# Fitting a minibinder to a strand edge of a DUF3592 protein

The exposed edge of a β-strand poses a chemical problem: its backbone groups can already hydrogen-bond to water, so a binder must replace that water while also suiting the charged and aromatic side chains nearby. Here the edge belonged to a DUF3592 domain-containing protein from an Acidobacteriota bacterium, and its partner was an 85-residue minibinder. All structures and binding effects below were predicted by computation, and none was measured.

Target sequence: MQKSFFRRLVDKILRRNSEDEYRKWLLRYGRVVEGRVIDADDESLNTTTIYYCYHISNVRYESSQLLTPEQGLHRAKYFPGAAVSVRFDPRYPGRAVVE

Starting binder: QDEARRREALAARKRVNAIAAEHGIDPPRIVFESGDAELPGRPRSLEEIEAELRRLAPDEFVELTFINGGPDGPLFPYRIRRRDQ

The two are predicted to dock like this:
Amino acid sequence: MQKSFFRRLVDKILRRNSEDEYRKWLLRYGRVVEGRVIDADDESLNTTTIYYCYHISNVRYESSQLLTPEQGLHRAKYFPGAAVSVRFDPRYPGRAVVE
Amino acid sequence: QDEARRREALAARKRVNAIAAEHGIDPPRIVFESGDAELPGRPRSLEEIEAELRRLAPDEFVELTFINGGPDGPLFPYRIRRRDQ
């Protein structure tokens, strides 16, 4: 079943709002661990996706994140091998964001 | 061999993220983890993952667990979970 253009646009906006609230929650209540950038891809001029890893106990987690506009202003610091601060949900440690 | 497995995992994450982007889904809601633990469920194909992403409601997300198979196993086994499960 295909959605109309307007419905797809509304869904996009709602998903972005939900993602923003999720990030805010993790930044406030998440636990912190040091991680490392694995790679960074520039999808467009102002759109960068970073790939990163972190370890909790003996488990390695690998995740990805679209940089926020604020992070994008400093995107050079997210080079492969760079140390990053990772905020994660201790109930579901794969749920994380990079500060 | 760890390097080769990690390279394959990275490539798989990039493919999944590209599919997710086509449907307006940003990466922070797609989680990949790797480990040696046995996980319940079955591997998923990229087509199955795309179908799940296509059905995702605006207030939902699905967690994807990337598990490297052995040398002869599935290249990109995934488990799909919902946020509140």
């Amino acid at each position: 079943m295909q959605k109309s253009f307007f419905r797809r646009l509304v869904d996009k906006i709602l998903r972005r709002n939900s993602e923003d609230e999720y990030r805010k929650w993790l930044l406030r209540y998440g636990r912190v661990v040091e991680g490392r950038v694995i790679d960074a891809d520039d999808e467009s001029l102002n759109t960068t996706t970073i790939y990163y890893c972190y370890h909790i106990s003996n488990v390695r987690y690998e995740s990805s994140q679209l940089l926020t506009p604020e992070q994008g202003l400093h995107r050079a610091k997210y080079f492969p091998g760079a140390a990053v601060s990772v905020r994660f949900d201790p109930r579901y440690p794969g749920r994380a964001v990079v500060e | 061999q760890d390097e080769a497995r990690r390279r394959e995992a990275l490539a798989a994450r990039k493919r999944v993220n590209a599919i997710a982007a086509e449907h307006g889904i940003d990466p922070p809601r797609i989680v990949f983890e790797s480990g040696d633990a046995e996980l319940p469920g079955r591997p998923r194909s990229l087509e199955e993952i795309e179908a799940e992403l296509r059905r995702l409601a605006p207030d939902e997300f699905v967690e994807l667990t990337f598990i490297n198979g052995g040398p002869d196993g599935p290249l990109f086994p995934y488990r799909i979970r919902r946020r509140d499960q």

At the start, F32 and S34 in the binder's first strand paired with the backbone of target E62 and R60. The binder's first helix lay against target Y51, with K14 forming salt bridges to target D39 and D41. Each trial applied one or two mutations to the running best.

## The first strand and the loops

In trial 1, with V31T, the complex was predicted to hold about as well as before. In the first strand, valine had packed against target G94. The similarly shaped threonine kept that contact and added a hydrogen bond to the G94 backbone, perhaps only repaying the cost of taking its hydroxyl out of water. The mutation was not kept.

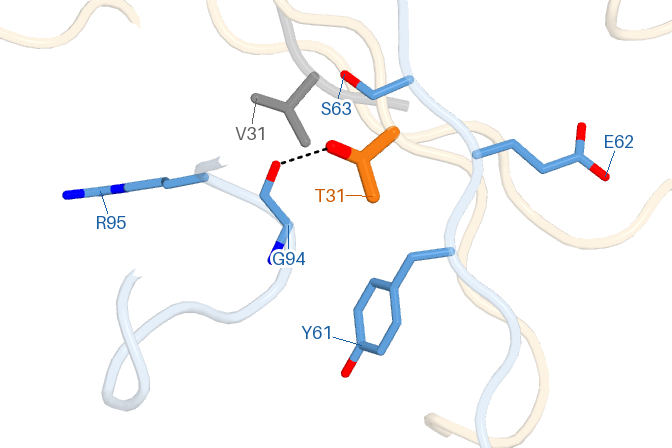
V31T near target Y61, E62, S63, G94 and R95, with the old side chain gray, the new one orange and target residues blue. Here and below, any dashes link polar atoms that lie close in one sampled model; the description keeps to bonds found in a majority of the models.

As a result of P58L in trial 2, predicted affinity was essentially neither gained nor lost. The loop proline had rested against target D11 and L14, whereas leucine found no lasting partner. The binder shifted, losing the hydrogen bond from its N17 to target Y51 but bringing its L10 against target D39. The starting design remained the running best.

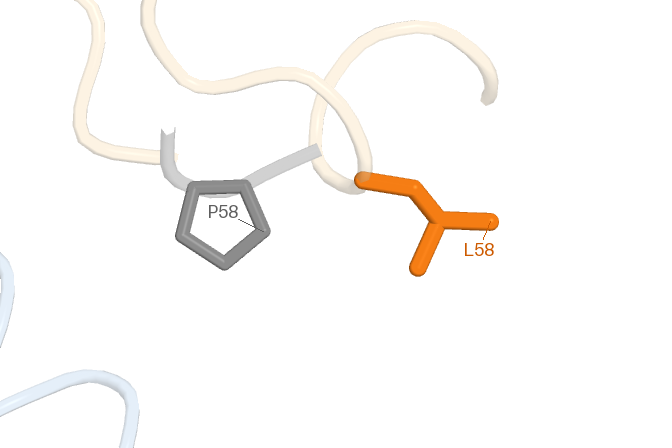
P58L, with the old binder laid onto the new pose and no target residue close enough to draw.

For this binder, P28S in trial 3 helped predicted binding. This loop proline had only grazed target S64, but serine formed a backbone-to-backbone hydrogen bond with it. Proline lacks an amide hydrogen and restricts the chain, so a small, more flexible residue plausibly allowed the pairing. The pose shifted: binder R13 traded its salt bridge with target E62 for a hydrogen bond to that residue's backbone, and binder F32 lost its pairing. P28S was carried forward.

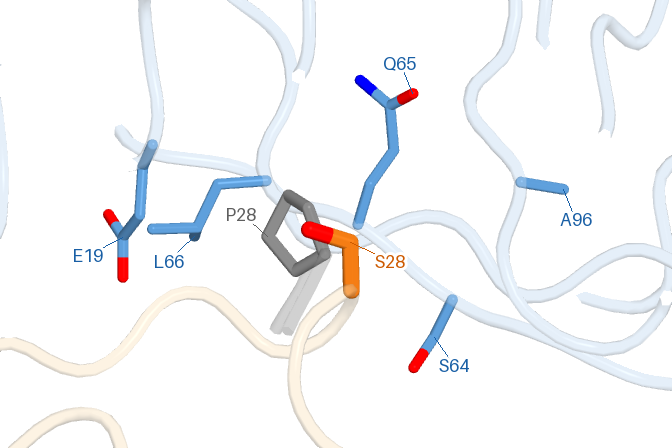
P28S near target E19, S64, Q65, L66 and A96.

In trial 4, the V31T variant, set against the new running best, was a stronger predicted binder. Threonine again packed against target G94 and bonded to its backbone, but now also touched target Y61, and binder F32 regained its pairing with target E62. Some hydrogen bonds elsewhere were lost. The pose set by S28 apparently let a previously neutral mutation pay off, and V31T was kept.

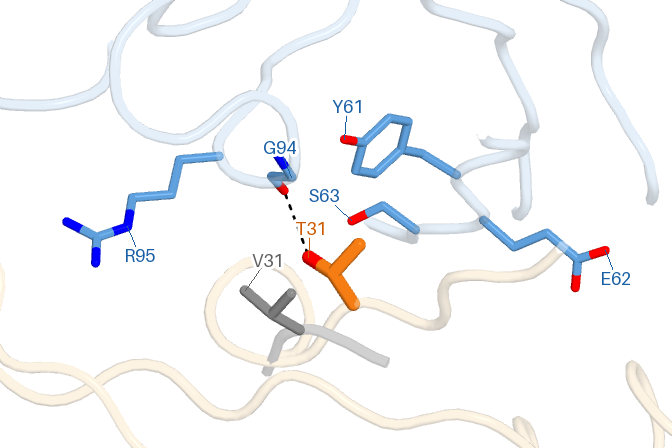
V31T in trial 4, near target Y61, E62, S63, G94 and R95.

Following S34R in trial 5, the modelled complex was far less stable. Arginine preserved serine's backbone pairing with target R60, but contacts elsewhere disappeared, including a backbone bond between binder D36 and target N58. A long, positive side chain near target R60 may have unsettled the end of the strand. Serine stayed.

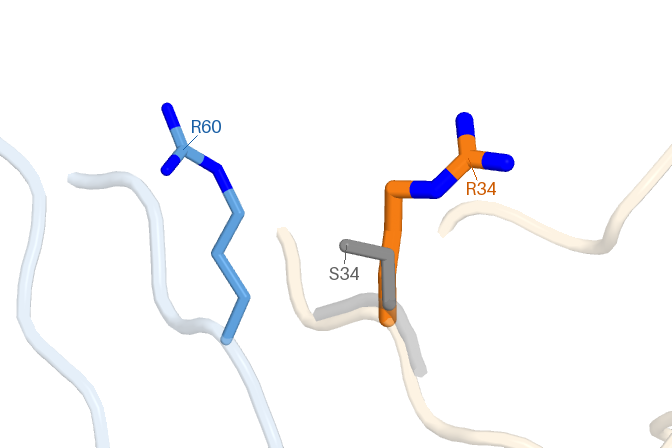
S34R beside target R60.

## The first helix and the two strands

Under K14H/F61W in trial 6, predicted binding was far worse. In the first helix, histidine still packed against target Y51, but replaced lysine's salt bridges to target D39 and D41 with hydrogen bonds to D39 and Y51. In the second strand, phenylalanine had contacted target Y22 and R95, while tryptophan contacted Y92 and R95. A mostly neutral histidine probably suited the acidic patch less well, but neither mutation was tested alone. Both were discarded.

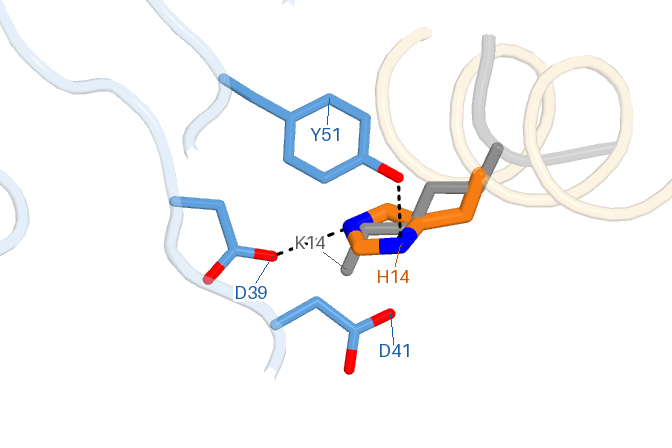
K14H near target D39, D41 and Y51.

Owing to F61Y in trial 7, the modelled complex weakened. Tyrosine lay against target Y22 and R95 just as phenylalanine had, so the contacts did not explain the cost of the added hydroxyl. Phenylalanine was retained.

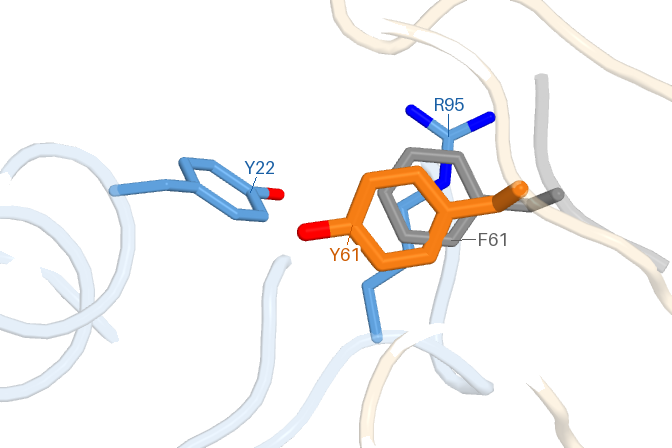
F61Y near target Y22 and R95.

As a result of R6E/T31F in trial 8, much predicted affinity was lost. In the first helix, glutamate turned a like-charge encounter with target R60 into a salt bridge. Phenylalanine still touched target G94, but lacked threonine's hydrogen bond there and its packing against target Y61. Binder D36 also let go of target N58. The bulky ring may have outweighed the improved charge pairing, though the two effects could not be separated. Neither mutation was kept.

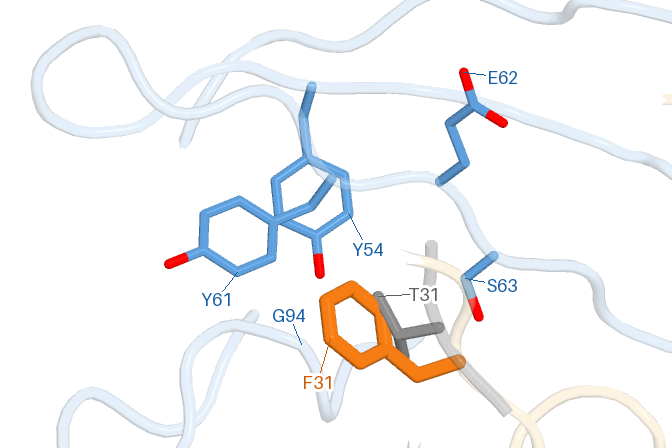
T31F near target Y54, Y61, E62, S63 and G94.

## The loops flanking the strands

For this binder, A37P in trial 9 greatly hindered predicted binding. Just beyond the first strand, alanine had nestled against target V59. Proline made no lasting contact, and neighbouring binder D36 lost its hydrogen bonds and packing with target N58. The ring probably forced an unsuitable loop shape, and alanine stayed.

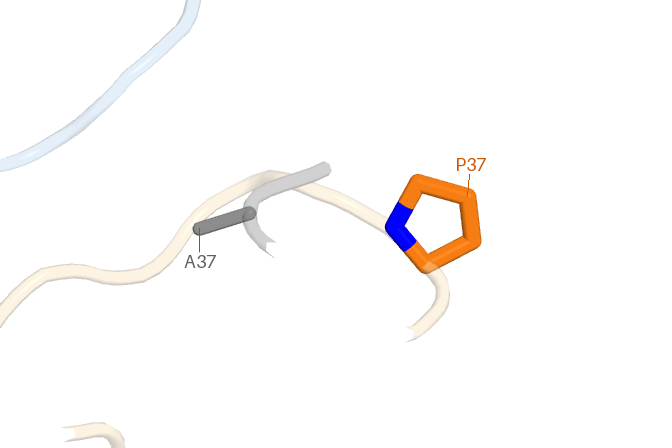
A37P, with the old binder laid onto the new pose and no target residue near enough to show.

In trial 10, the S28R variant was predicted to be a far weaker binder than the running best. Arginine lay against target R23, Q65 and V97, placing its positive charge near that of R23. Serine's backbone bond to target S64 vanished, as did the pairing of binder D36 with target N58. An amide hydrogen alone was evidently not enough here; size or charge seemed to matter too. Serine was retained.

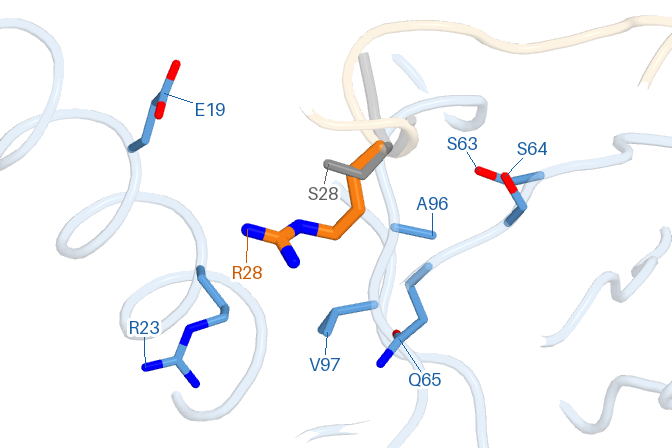
S28R among target residues including R23, S64, Q65 and V97.

Following F61V/Q85A in trial 11, the computed complex was less stable. The smaller valine lost phenylalanine's contact with target Y22 and scarcely reached R95. At the binder's C-terminus, alanine lost the backbone hydrogen bond that glutamine had made to target Y92. Binder D36 again parted from target N58. Either mutation could have been responsible, and both were dropped.

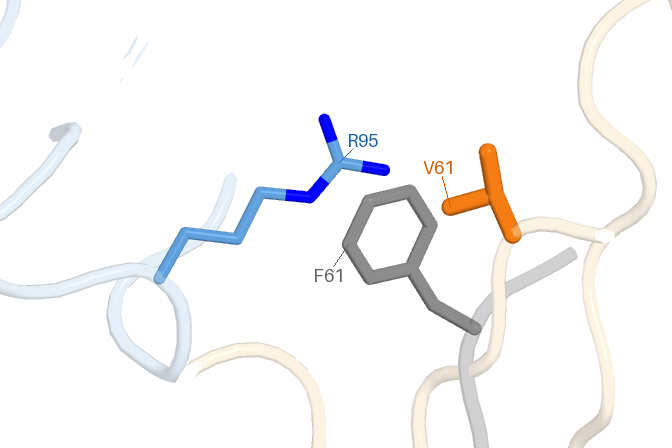
F61V near target R95, with the old binder laid onto the new pose.

## Around target V59 and Y61, and the binder's periphery

Under E33V in trial 12, predicted binding was better. Both residues packed against target Y61 from the first strand, but valine is nonpolar and favors strand geometry, which plausibly suited a position beside an aromatic ring. Elsewhere, binder R29 gained packing against target E19, and binder F61 moved from target Y22 to Y92. E33V joined the running best.

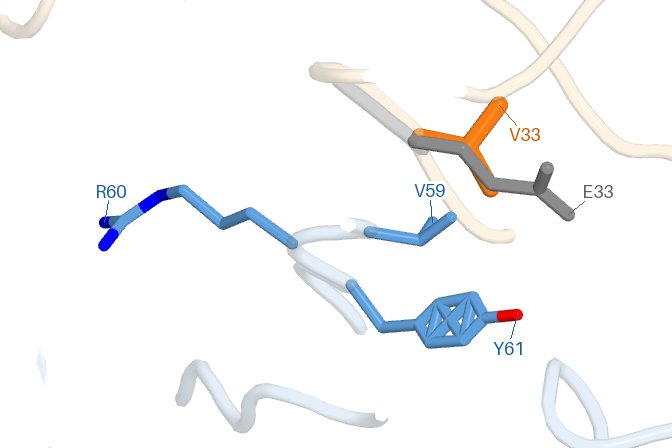
E33V near target V59, R60 and Y61.

With A4L in trial 13, the modelled complex stayed about as strong as before. Neither residue at this first-helix position held a contact with the target, and losing a hydrogen bond between binder R83 and target S18 had no evident cost. The mutation was not adopted.

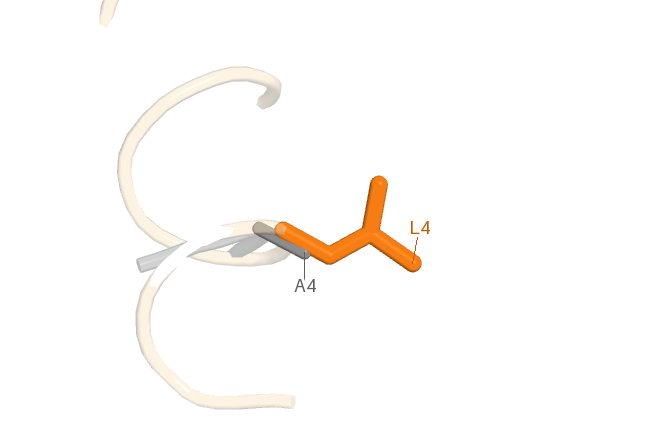
A4L, with no target residue close enough to draw.

As a result of E52A/A57G in trial 14, predicted affinity was gained. Binder position 52, in the second helix, and position 57, in the following loop, had no persistent target contact before or after. The contacts therefore offered no explanation, and neither mutation could be credited alone. Both were carried forward.

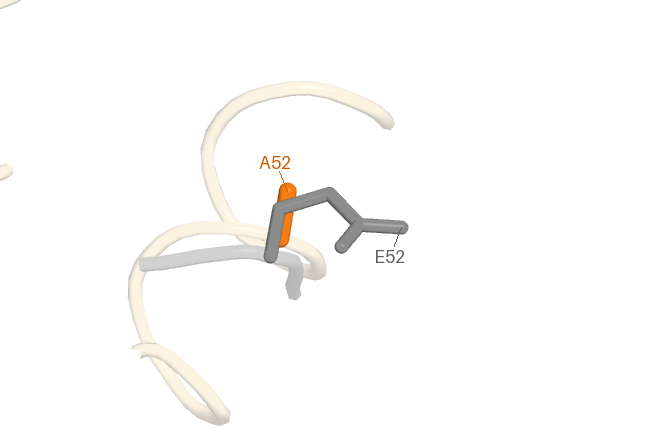
E52A, with no target residue near enough to show.

For this binder, A37I in trial 15 was predicted to be roughly binding-neutral. Isoleucine rested against target V59 as alanine had. Binder D36 lost a hydrogen bond to target N58 but kept their backbone pairing. The loop thus seemed to tolerate bulk better than proline's constraint, and the running best was unchanged.

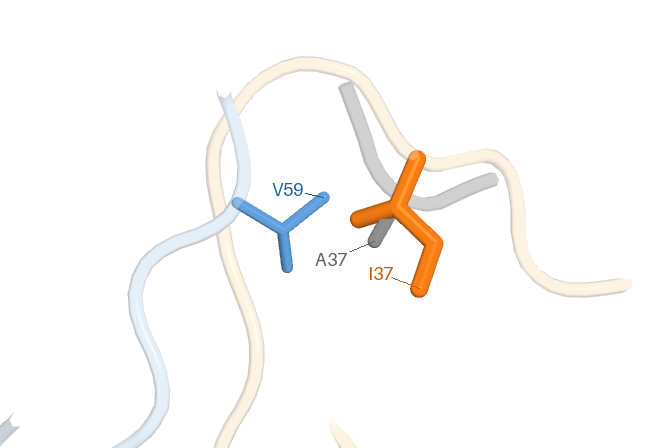
A37I beside target V59.

In trial 16, the V33L variant, set against the running best, was a roughly equivalent predicted binder. Leucine kept valine's contact with target Y61 and also reached V59, suggesting that a modest nonpolar side chain already sufficed. Valine stayed.

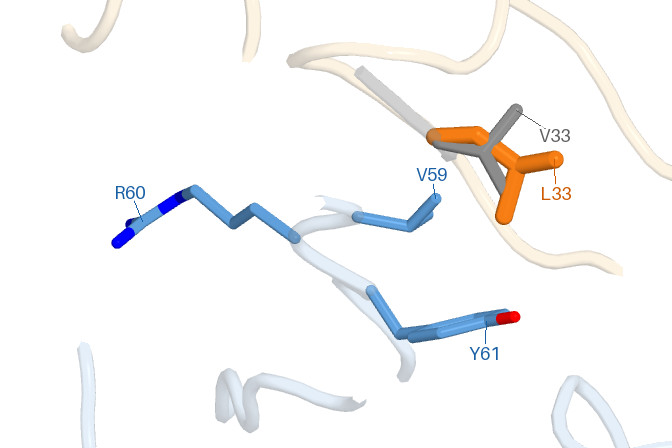
V33L near target V59, R60 and Y61.

## The interface as a whole

The best design carried P28S/V31T/E33V/E52A/A57G. It was predicted to bind far better than the start, with a confidently modelled interface.

Final binder: QDEARRREALAARKRVNAIAAEHGIDPSRITFVSGDAELPGRPRSLEEIEAALRRLGPDEFVELTFINGGPDGPLFPYRIRRRDQ

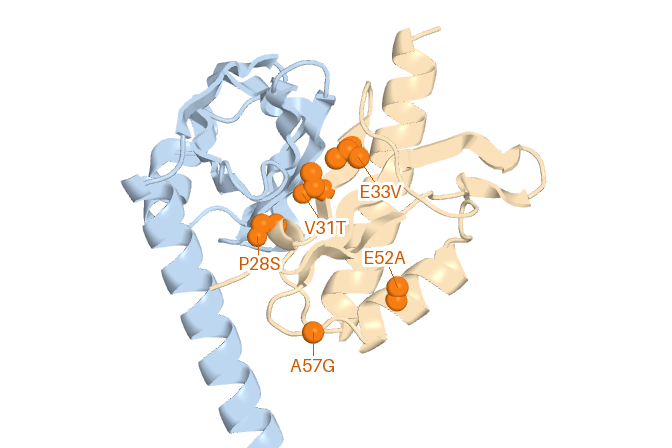
The final complex, with the target pale blue, the binder pale orange and side chains that differ from the start as orange spheres.

The predictions favor a binder that follows the target's backbone, pairing binder positions 28, 32, 34 and 36 with target S64, E62, R60 and N58. The N58 pairing disappeared in most of the weaker variants, although it was never isolated as the cause.

Along this stretch of the binder, they favor small serines at 28 and 34, threonine at 31 against target Y61 and G94, valine or leucine at 33 against Y61, and alanine or isoleucine at 37 against V59. On the flanks, the favored design kept L10, R13 and K14 against target Y51, the positive charge of K14 beside target D39 and D41, and F61 against target R95. The predictions disfavor arginine at binder position 28 or 34, proline at 37 and tyrosine at 61. Less certainly, because the mutations came in pairs, they also argue against a bulky ring at 31, histidine at 14, and tryptophan or valine at 61.